Side-chain substitutions in a minibinder against a Clostridium thioesterase superfamily protein

The site posed a problem of mixed chemistry. Near the N-terminus of the target, a thioesterase superfamily protein from Clostridium, helices presented leucine, alanine and isoleucine side chains among lysines and acidic residues. A binder had to cover the nonpolar surface while accommodating charges of both signs. The starting design was a 68-residue helical minibinder. None of the designs was made or assayed, so all structures and effects on binding described here were computed.

Target sequence: MIKYTKEFLANAKKQGIEDVIISKFPNCVDVMEPTFVQYMSDELFEIRFPVLEWYLNPFNAMQGGFISAAFDNAYGLLNKMATRKEAVSLDLNTNYHKPIYKNDTLTVKVYMKHKGNTIVNMYAEAFNNDSQLIATSDSKMMIMK

Starting binder sequence: SEEELKKRVRKMILEVAEELGGLESEKMAKYIKAAYSDPDMSSDELFDILIEAMGDLEEAEEEEERRR

The two are predicted to dock like this:
């Protein structure tokens, strides 16, 4: 289930994206149980993902593939809010710097690097509850017609 | 459509109100009434009610955490 902070909702209204926020999001977003934390125009989107039990590898750390999925979902969400259009990922690059464990929260901050008419370039960082850097990512998406 | 937006926002207000009712029972009734008392309320006005309800929920959750 998707959750929202008061701060996110207030900013969403200020930016005129209420219709995007009240639309139905894909199941791939919903199953990660995110909290939408902050949105600052087309520049920044902050979203939190709890480290769910079924993400864990044999060492009780979130498997890197699920970290990448969190980034990909965050990119799609920022694109939808910024352009109001569907987009497809052309790439998804992720570097893992530190493991994140059960009972933690992956905080993803997505930045709009470039918003073109057809191509959107984005960059993201992910942190644990202690604000330590877990992973970095970048992605290009192609805006659909 | 505006009617679809209103329906969705009212549903979101109800979800927040139910969660808030588990912490501050009198506020659940407040927000259910606010969401449904005026069928002509705009989606923008309903969104303001949602923001207020979320603010109350966050305050209630902070108070509950301090008591634990």
């Amino acid at each position: 289930m998707i959750k929202y902070t008061k701060e996110f909702l207030a900013n969403a209204k200020k930016q005129g994206i209420e219709d995007v926020i009240i639309s139905k999001f894909p199941n791939c977003v919903d199953v990660m149980e995110p909290t939408f934390v902050q949105y600052m125009s087309d520049e920044l989107f902050e979203i939190r993902f709890p480290v769910l039990e079924w993400y864990l590898n044999p060492f009780n750390a979130m498997q890197g593939g699920f970290i990448s999925a969190a980034f990909d979902n965050a990119y799609g969400l920022l694109n939808k809010m910024a352009t109001r259009k569907e987009a497809v990922s052309l790439d998804l690059n992720t570097n893992y710097h530190k493991p994140i464990y059960k009972n933690d929260t992956l905080t993803v901050k997505v930045y709009m690097k470039h918003k073109g008419n057809t191509i959107v370039n984005m960059y993201a960082e992910a942190f644990n509850n202690d604000s330590q850097l877990i992973a970095t990512s970048d992605s290009k998406m192609m805006i659909m017609k | 459509s505006e009617e679809e937006l209103k329906k969705r926002v009212r549903k979101m207000i109800l979800e927040v109100a139910e969660e808030l009712g588990g912490l501050e029972s009198e506020k659940m009734a407040k927000y259910i009434k606010a969401a449904y008392s005026d069928p002509d309320m705009s989606s923008d006005e309903l969104f303001d009610i949602l923001i207020e309800a979320m603010g109350d929920l966050e305050e209630a959750e902070e108070e509950e955490e301090r008591r634990r």

In the starting model, helix 1 of the binder lay against target I22 through L5, R8, V9 and M12, with L5 also reaching target D19 and M12 reaching target Y4. Helix 3 placed F47, L50, I51 and M54 around target L9, while its acidic residues D44, D48 and E58 met target K13 or K6. Each step applied one or more substitutions to the running best, initially the starting design, and was compared with it.

Step 1. L5I+G55W was predicted to destabilize the complex severely. Binder L5, in helix 1, had rested against target D19 and I22, whereas G55, in helix 3, had only grazed target K6. The variant could not be placed on the target with confidence, so no new contacts could be assigned. Isoleucine branches closer to the backbone than leucine and may have fitted poorly, or tryptophan may have been too large for a position that had held no side chain. The two effects could not be separated, and neither substitution was kept.

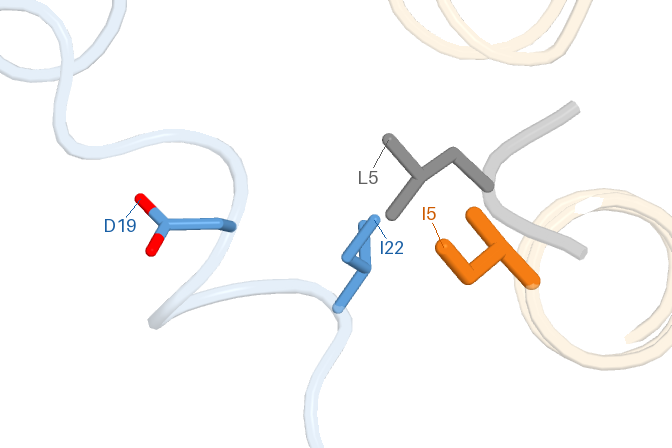
The L5I substitution beside target D19 and I22, with the old side chain in gray, the new one in orange and target residues in blue. Each close-up shows one of several predicted models, with close polar atoms joined by dashes; a bond that most other predictions lack is treated as absent in the text.

Step 2. With I51K, predicted binding was much weaker. Binder I51 sat in the middle of the helix 3 contact face, against target K6, L9, A10 and K13, and the lysine variant had no reliable bound arrangement. The substitution probably removed nonpolar cover from L9 and A10 while bringing a positive charge between two target lysines. The starting design remained the running best.

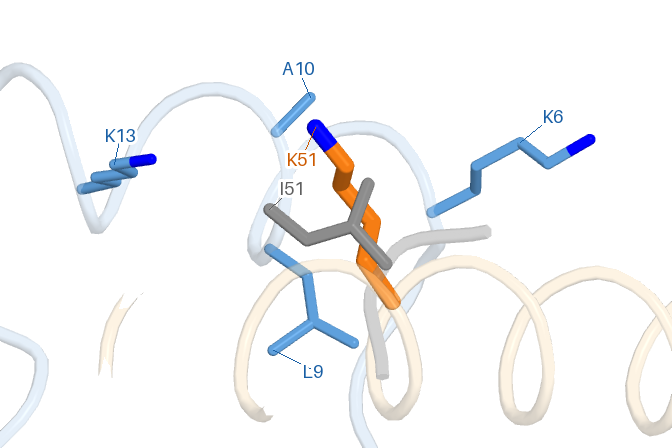
The I51K substitution with target K6, L9, A10 and K13.

Step 3. F47W was predicted to strengthen binding. In helix 3, binder F47 had contacted target L9, K13 and E18. Tryptophan retained these contacts, extended to target I21 and I22, and formed a hydrogen bond to the backbone of L9. The larger indole ring appeared to span the nonpolar residues on both sides of the site, and its NH offered a donor that phenylalanine lacks. Helix 1 gave up some packing, as binder L5 lost target D19 and binder V9 and M12 lost target I22, but the gains evidently outweighed this. The variant became the running best.

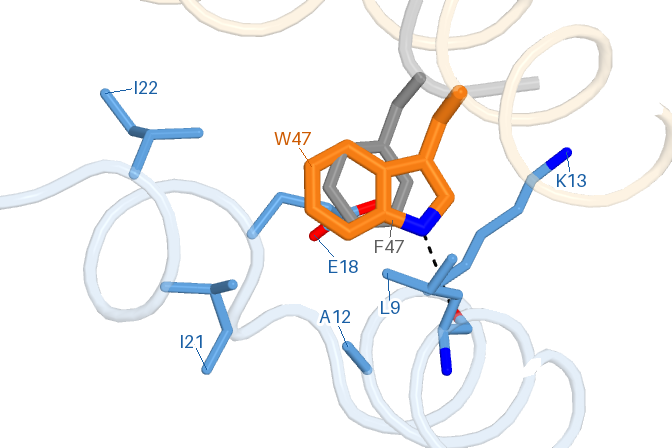
The F47W substitution among target L9, A12, K13, E18, I21 and I22.

Step 4. L5M+D44S was predicted to stabilize the complex further. Binder L5 had by then touched only target I22, whereas the longer, more flexible methionine lay along E18, D19 and I22. At the start of the helix 3 contact face, binder D44 had formed a salt bridge with target K13 but had also sat near the like charge of target E18. Serine made a hydrogen bond to K13 without carrying that charge. Broader packing, relief of repulsion or both could have accounted for the gain, and neither substitution was examined alone. Both were carried forward with W47 in the new running best.

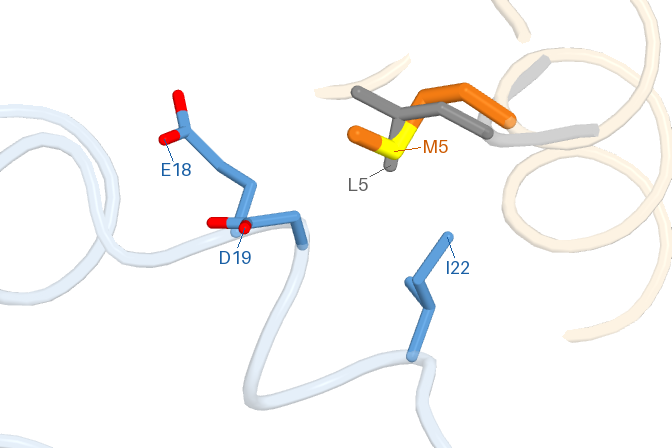
The L5M substitution with target E18, D19 and I22.

Step 5. V9I was predicted to be neutral. Binder V9, in helix 1, made only marginal contact with target I22, and isoleucine did no more. The added carbon apparently found no further target surface to cover, and the running best retained valine.

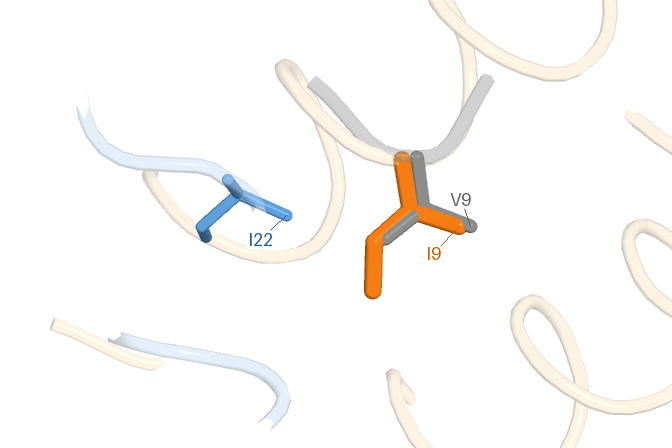
The V9I substitution near target I22.

Step 6. M54V left predicted binding essentially unchanged. Binder M54, in helix 3, had lain across target Y4, T5, K6 and L9. The shorter valine no longer reached Y4 but kept the others, which suggested that the contact with Y4 from this position contributed little and that a compact nonpolar side chain was sufficient. With no advantage to the change, methionine stayed.

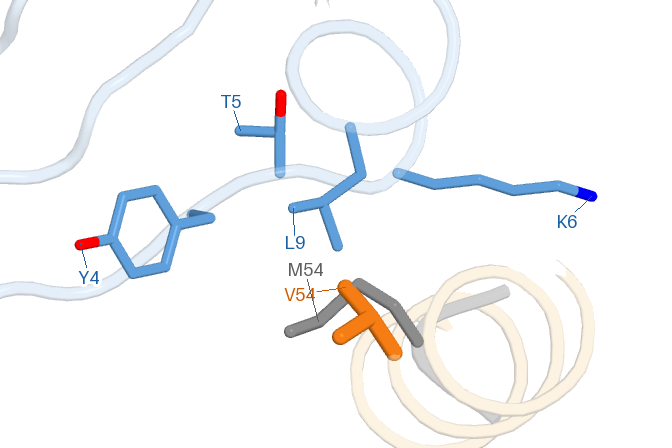
The M54V substitution with target Y4, T5, K6 and L9.

Step 7. L20H+Y31E was expected to hurt binding. Neither binder position, 20 in helix 1 or 31 in helix 2, had a persistent contact with the target before or after, so the interface did not explain the result. Replacing two largely hydrophobic side chains with polar ones may have disturbed the binder's own helical packing. The pair was discarded.

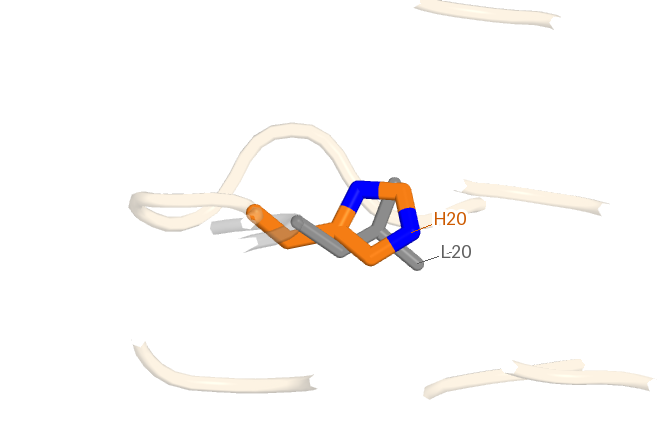
The L20H substitution, with no target residue close enough to be drawn.

Step 8. I51R was predicted to be strongly deleterious. In the running best, binder I51 covered target K6, L9 and A10, and with arginine the model no longer settled on a dependable binding mode. The result matched that of lysine in step 2. Both side chains contain aliphatic segments, but both end in a positive charge, which was presumably ill suited to a nonpolar patch flanked by target K6 and K13. Isoleucine was retained.

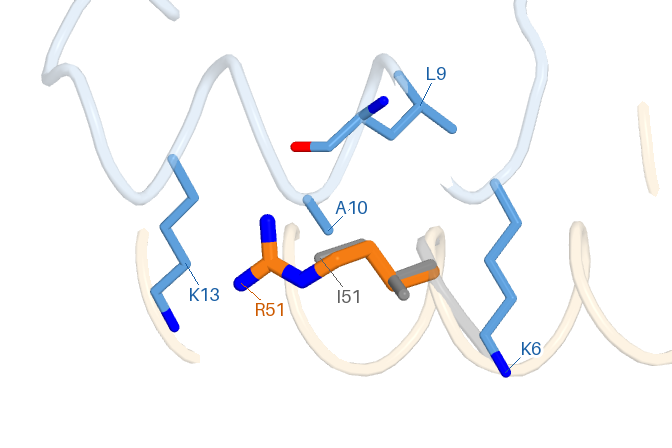
The I51R variant laid onto the earlier design's pose, with target K6, L9, A10 and K13.

Step 9. E15A was expected neither to help nor to hurt. Position 15, in binder helix 1, made no lasting contact with the target as either glutamate or alanine. Removing the charge there had no apparent consequence, and the running best was unchanged.

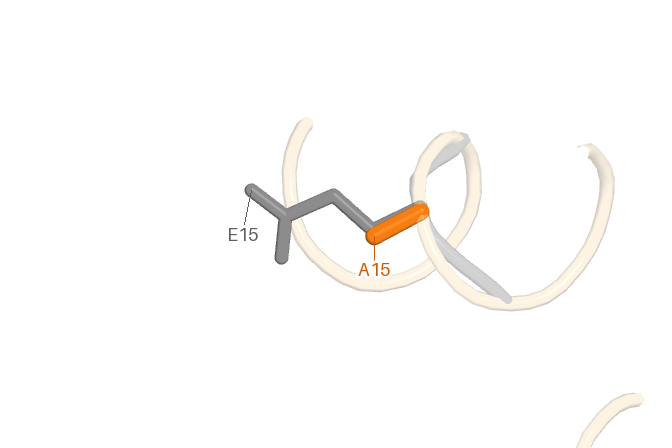
The E15A substitution, with no target residue near enough to be shown.

Step 10. For A17I+L20H, predicted binding was weaker. Both positions lay in binder helix 1, and neither engaged the target steadily in either design, leaving the loss unexplained by contacts. L20H was common to this step and step 7, which made it a plausible cause, perhaps through an effect on the binder's fold. It was never examined alone, however, and the bulkier isoleucine at 17 could also have contributed. Neither substitution was adopted.

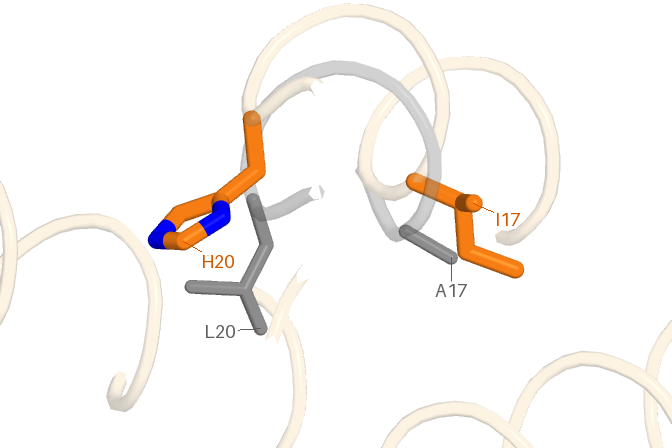
The A17I and L20H substitutions, with no target residue within drawing range.

Step 11. S44E had no appreciable effect on predicted binding. Binder S44 had formed a hydrogen bond to target K13, and glutamate instead packed against that lysine without forming a salt bridge. The serine hydrogen bond therefore seemed replaceable. The result also argued against reading step 4 as a general penalty on negative charge at position 44, although the longer glutamate may have held its charge farther from target E18 than aspartate had. Serine remained in the running best.

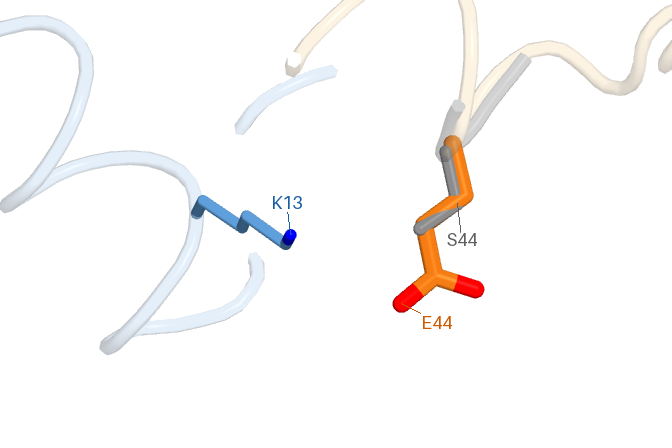
The S44E substitution beside target K13.

Step 12. D38N+M54V was predicted to be neutral. Binder residue 38 lay in a loop and had no sustained target contact as aspartate or asparagine. Valine at 54 behaved as in step 6, losing target Y4 while keeping T5, K6 and L9. Since M54V alone had made no real difference, D38N appeared to be tolerated as well. Neither was carried forward.

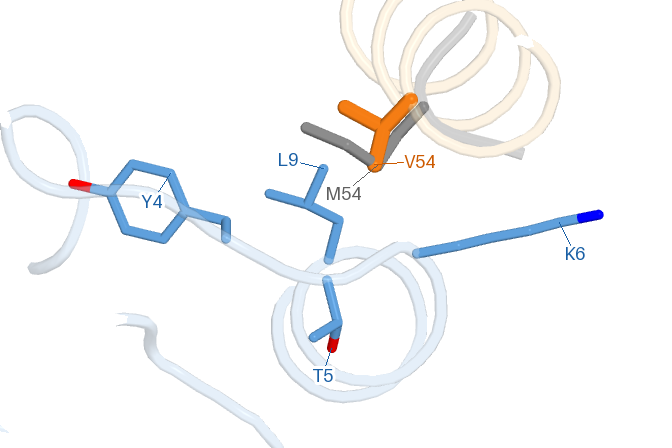
The M54V substitution against target Y4, T5, K6 and L9.

Step 13. W47K+G55E was predicted to weaken binding sharply. Binder W47 had contacted target L9, K13, E18, I21 and I22 and donated a hydrogen bond to the L9 backbone, while G55 had scarcely reached target K6. No trustworthy bound structure emerged for the variant. Loss of the indole was the likelier cause, because lysine cannot supply the same broad, flat surface and would bring a positive charge near K13. A contribution from G55E could not be excluded, and the running best was kept.

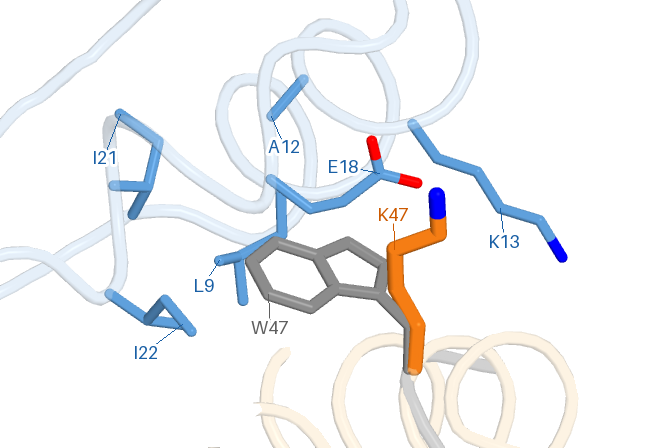
The W47K variant laid onto the earlier design's pose, with target L9, A12, K13, E18, I21 and I22.

Step 14. The reversion W47F was predicted to destabilize the complex. Phenylalanine still contacted target L9, K13, E18 and I22, but it lost I21 and the hydrogen bond to the L9 backbone. Elsewhere, binder V9 and M12 regained packing on target I22 and binder D48 packed against target K13, while binder M5 lost target E18. These rearrangements did not compensate. Together with step 3, the comparison indicated that the reach and hydrogen bonding of tryptophan added something beyond aromatic character alone, and W47 was retained.

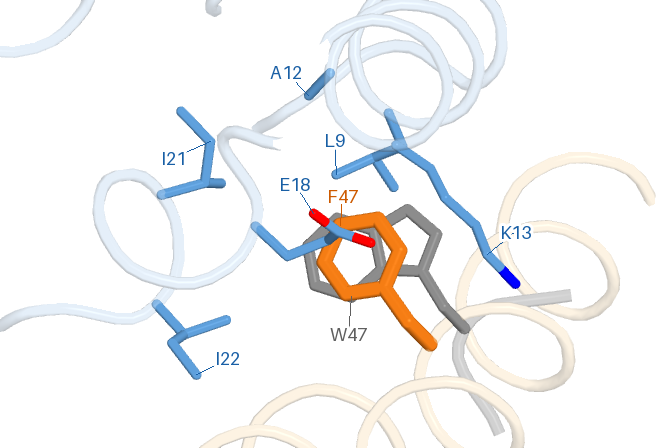
The W47F substitution with target L9, A12, K13, E18, I21 and I22.

Step 15. M5F+E58P was expected to hurt binding greatly. Phenylalanine at binder position 5 kept target E18 and I22 but lost D19. In helix 3, binder E58 had packed against target K6 and formed a hydrogen bond to its backbone, whereas proline had no stable target contact. The losses spread, with binder R8 giving up its hydrogen bond to the backbone of target I22 and binder M54 leaving target T5 and K6. Proline may have distorted helix 3, and the rigid phenyl ring may have displaced helix 1, but their shares could not be determined. Both substitutions were rejected.

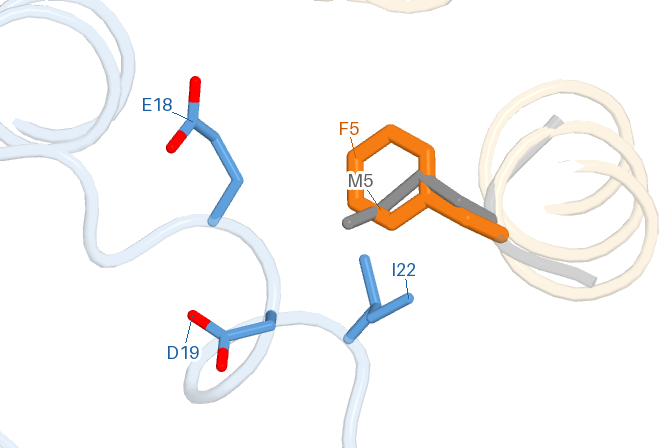
The M5F substitution with target E18, D19 and I22.

Step 16. I32V+W47F was predicted to be deleterious. Position 32, in binder helix 2, stayed clear of the target with either side chain. Phenylalanine at 47 again lost target I21 and the hydrogen bond to the L9 backbone, with the same shifts at binder M5, V9, M12 and D48 as in step 14. W47F alone was thus enough to account for the outcome, and I32V showed no sign of offsetting it. The running best did not change.

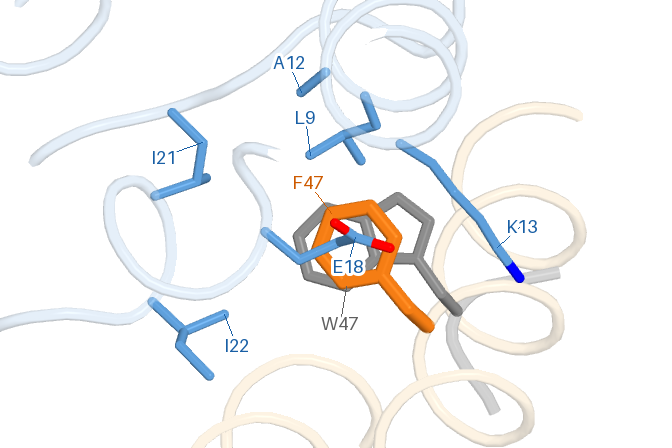
The W47F substitution amid target L9, A12, K13, E18, I21 and I22.

Step 17. R8F was predicted to weaken binding. Binder R8, in helix 1, had both packed against target I22 and formed a hydrogen bond to its backbone. Phenylalanine preserved the packing but had no side-chain donor. Arginine probably suited the position because its aliphatic stem could cover the isoleucine while its guanidinium group reached a backbone carbonyl at the end of the target helix. R8 was retained.

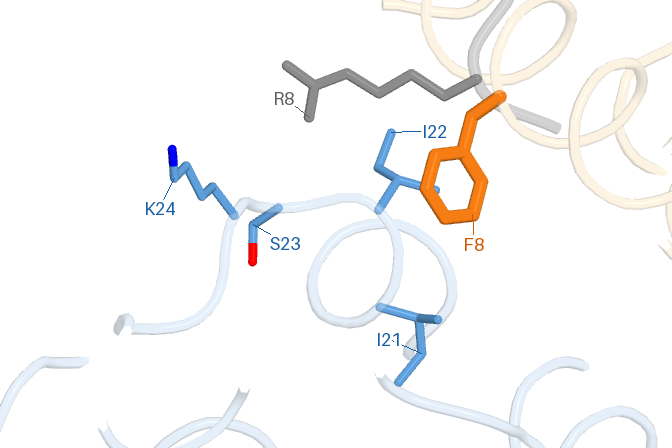
The R8F substitution with target I21, I22, S23 and K24.

The best design overall was the one obtained in step 4, carrying L5M+D44S+F47W. Its predicted binding was much stronger than that of the starting design, and its interface was modelled with confidence. That model also contained salt bridges from binder E19 to target K3 and from binder D48 to target K13.

Final binder sequence: SEEEMKKRVRKMILEVAEELGGLESEKMAKYIKAAYSDPDMSSSELWDILIEAMGDLEEAEEEEERRR

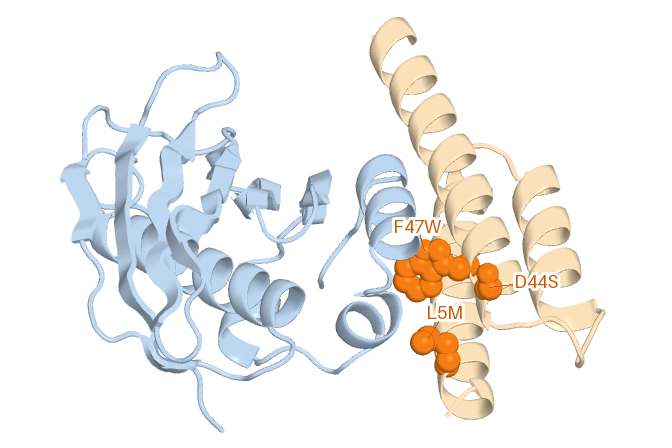
The whole final complex, with the target in pale blue, the binder in pale orange and the side chains that differ from the start as orange spheres.

Taken together, the predictions favored a nonpolar center built on binder positions 47 and 51. Tryptophan was preferred to phenylalanine at 47, where it spanned target L9, I21 and I22 and bonded to the L9 backbone. Isoleucine at 51 covered target L9 and A10, with binder L50 alongside, and position 54 accepted either methionine or valine. Around this center, the favored design had arginine at 8 to reach the backbone of target I22. It also had a flexible methionine at 5 along target E18, D19 and I22, and glutamate at 58 against target K6, although these two were varied only in combined substitutions. At 44, serine and glutamate served about equally beside target K13.

The predictions argued most clearly against positive charge at 51, a smaller ring at 47 and loss of the hydrogen-bond donor at 8. On the less direct evidence of paired substitutions, they also disfavored lysine at 47, proline at 58, replacement of G55 by a larger residue, and histidine at 20, even though that last position lay away from the target.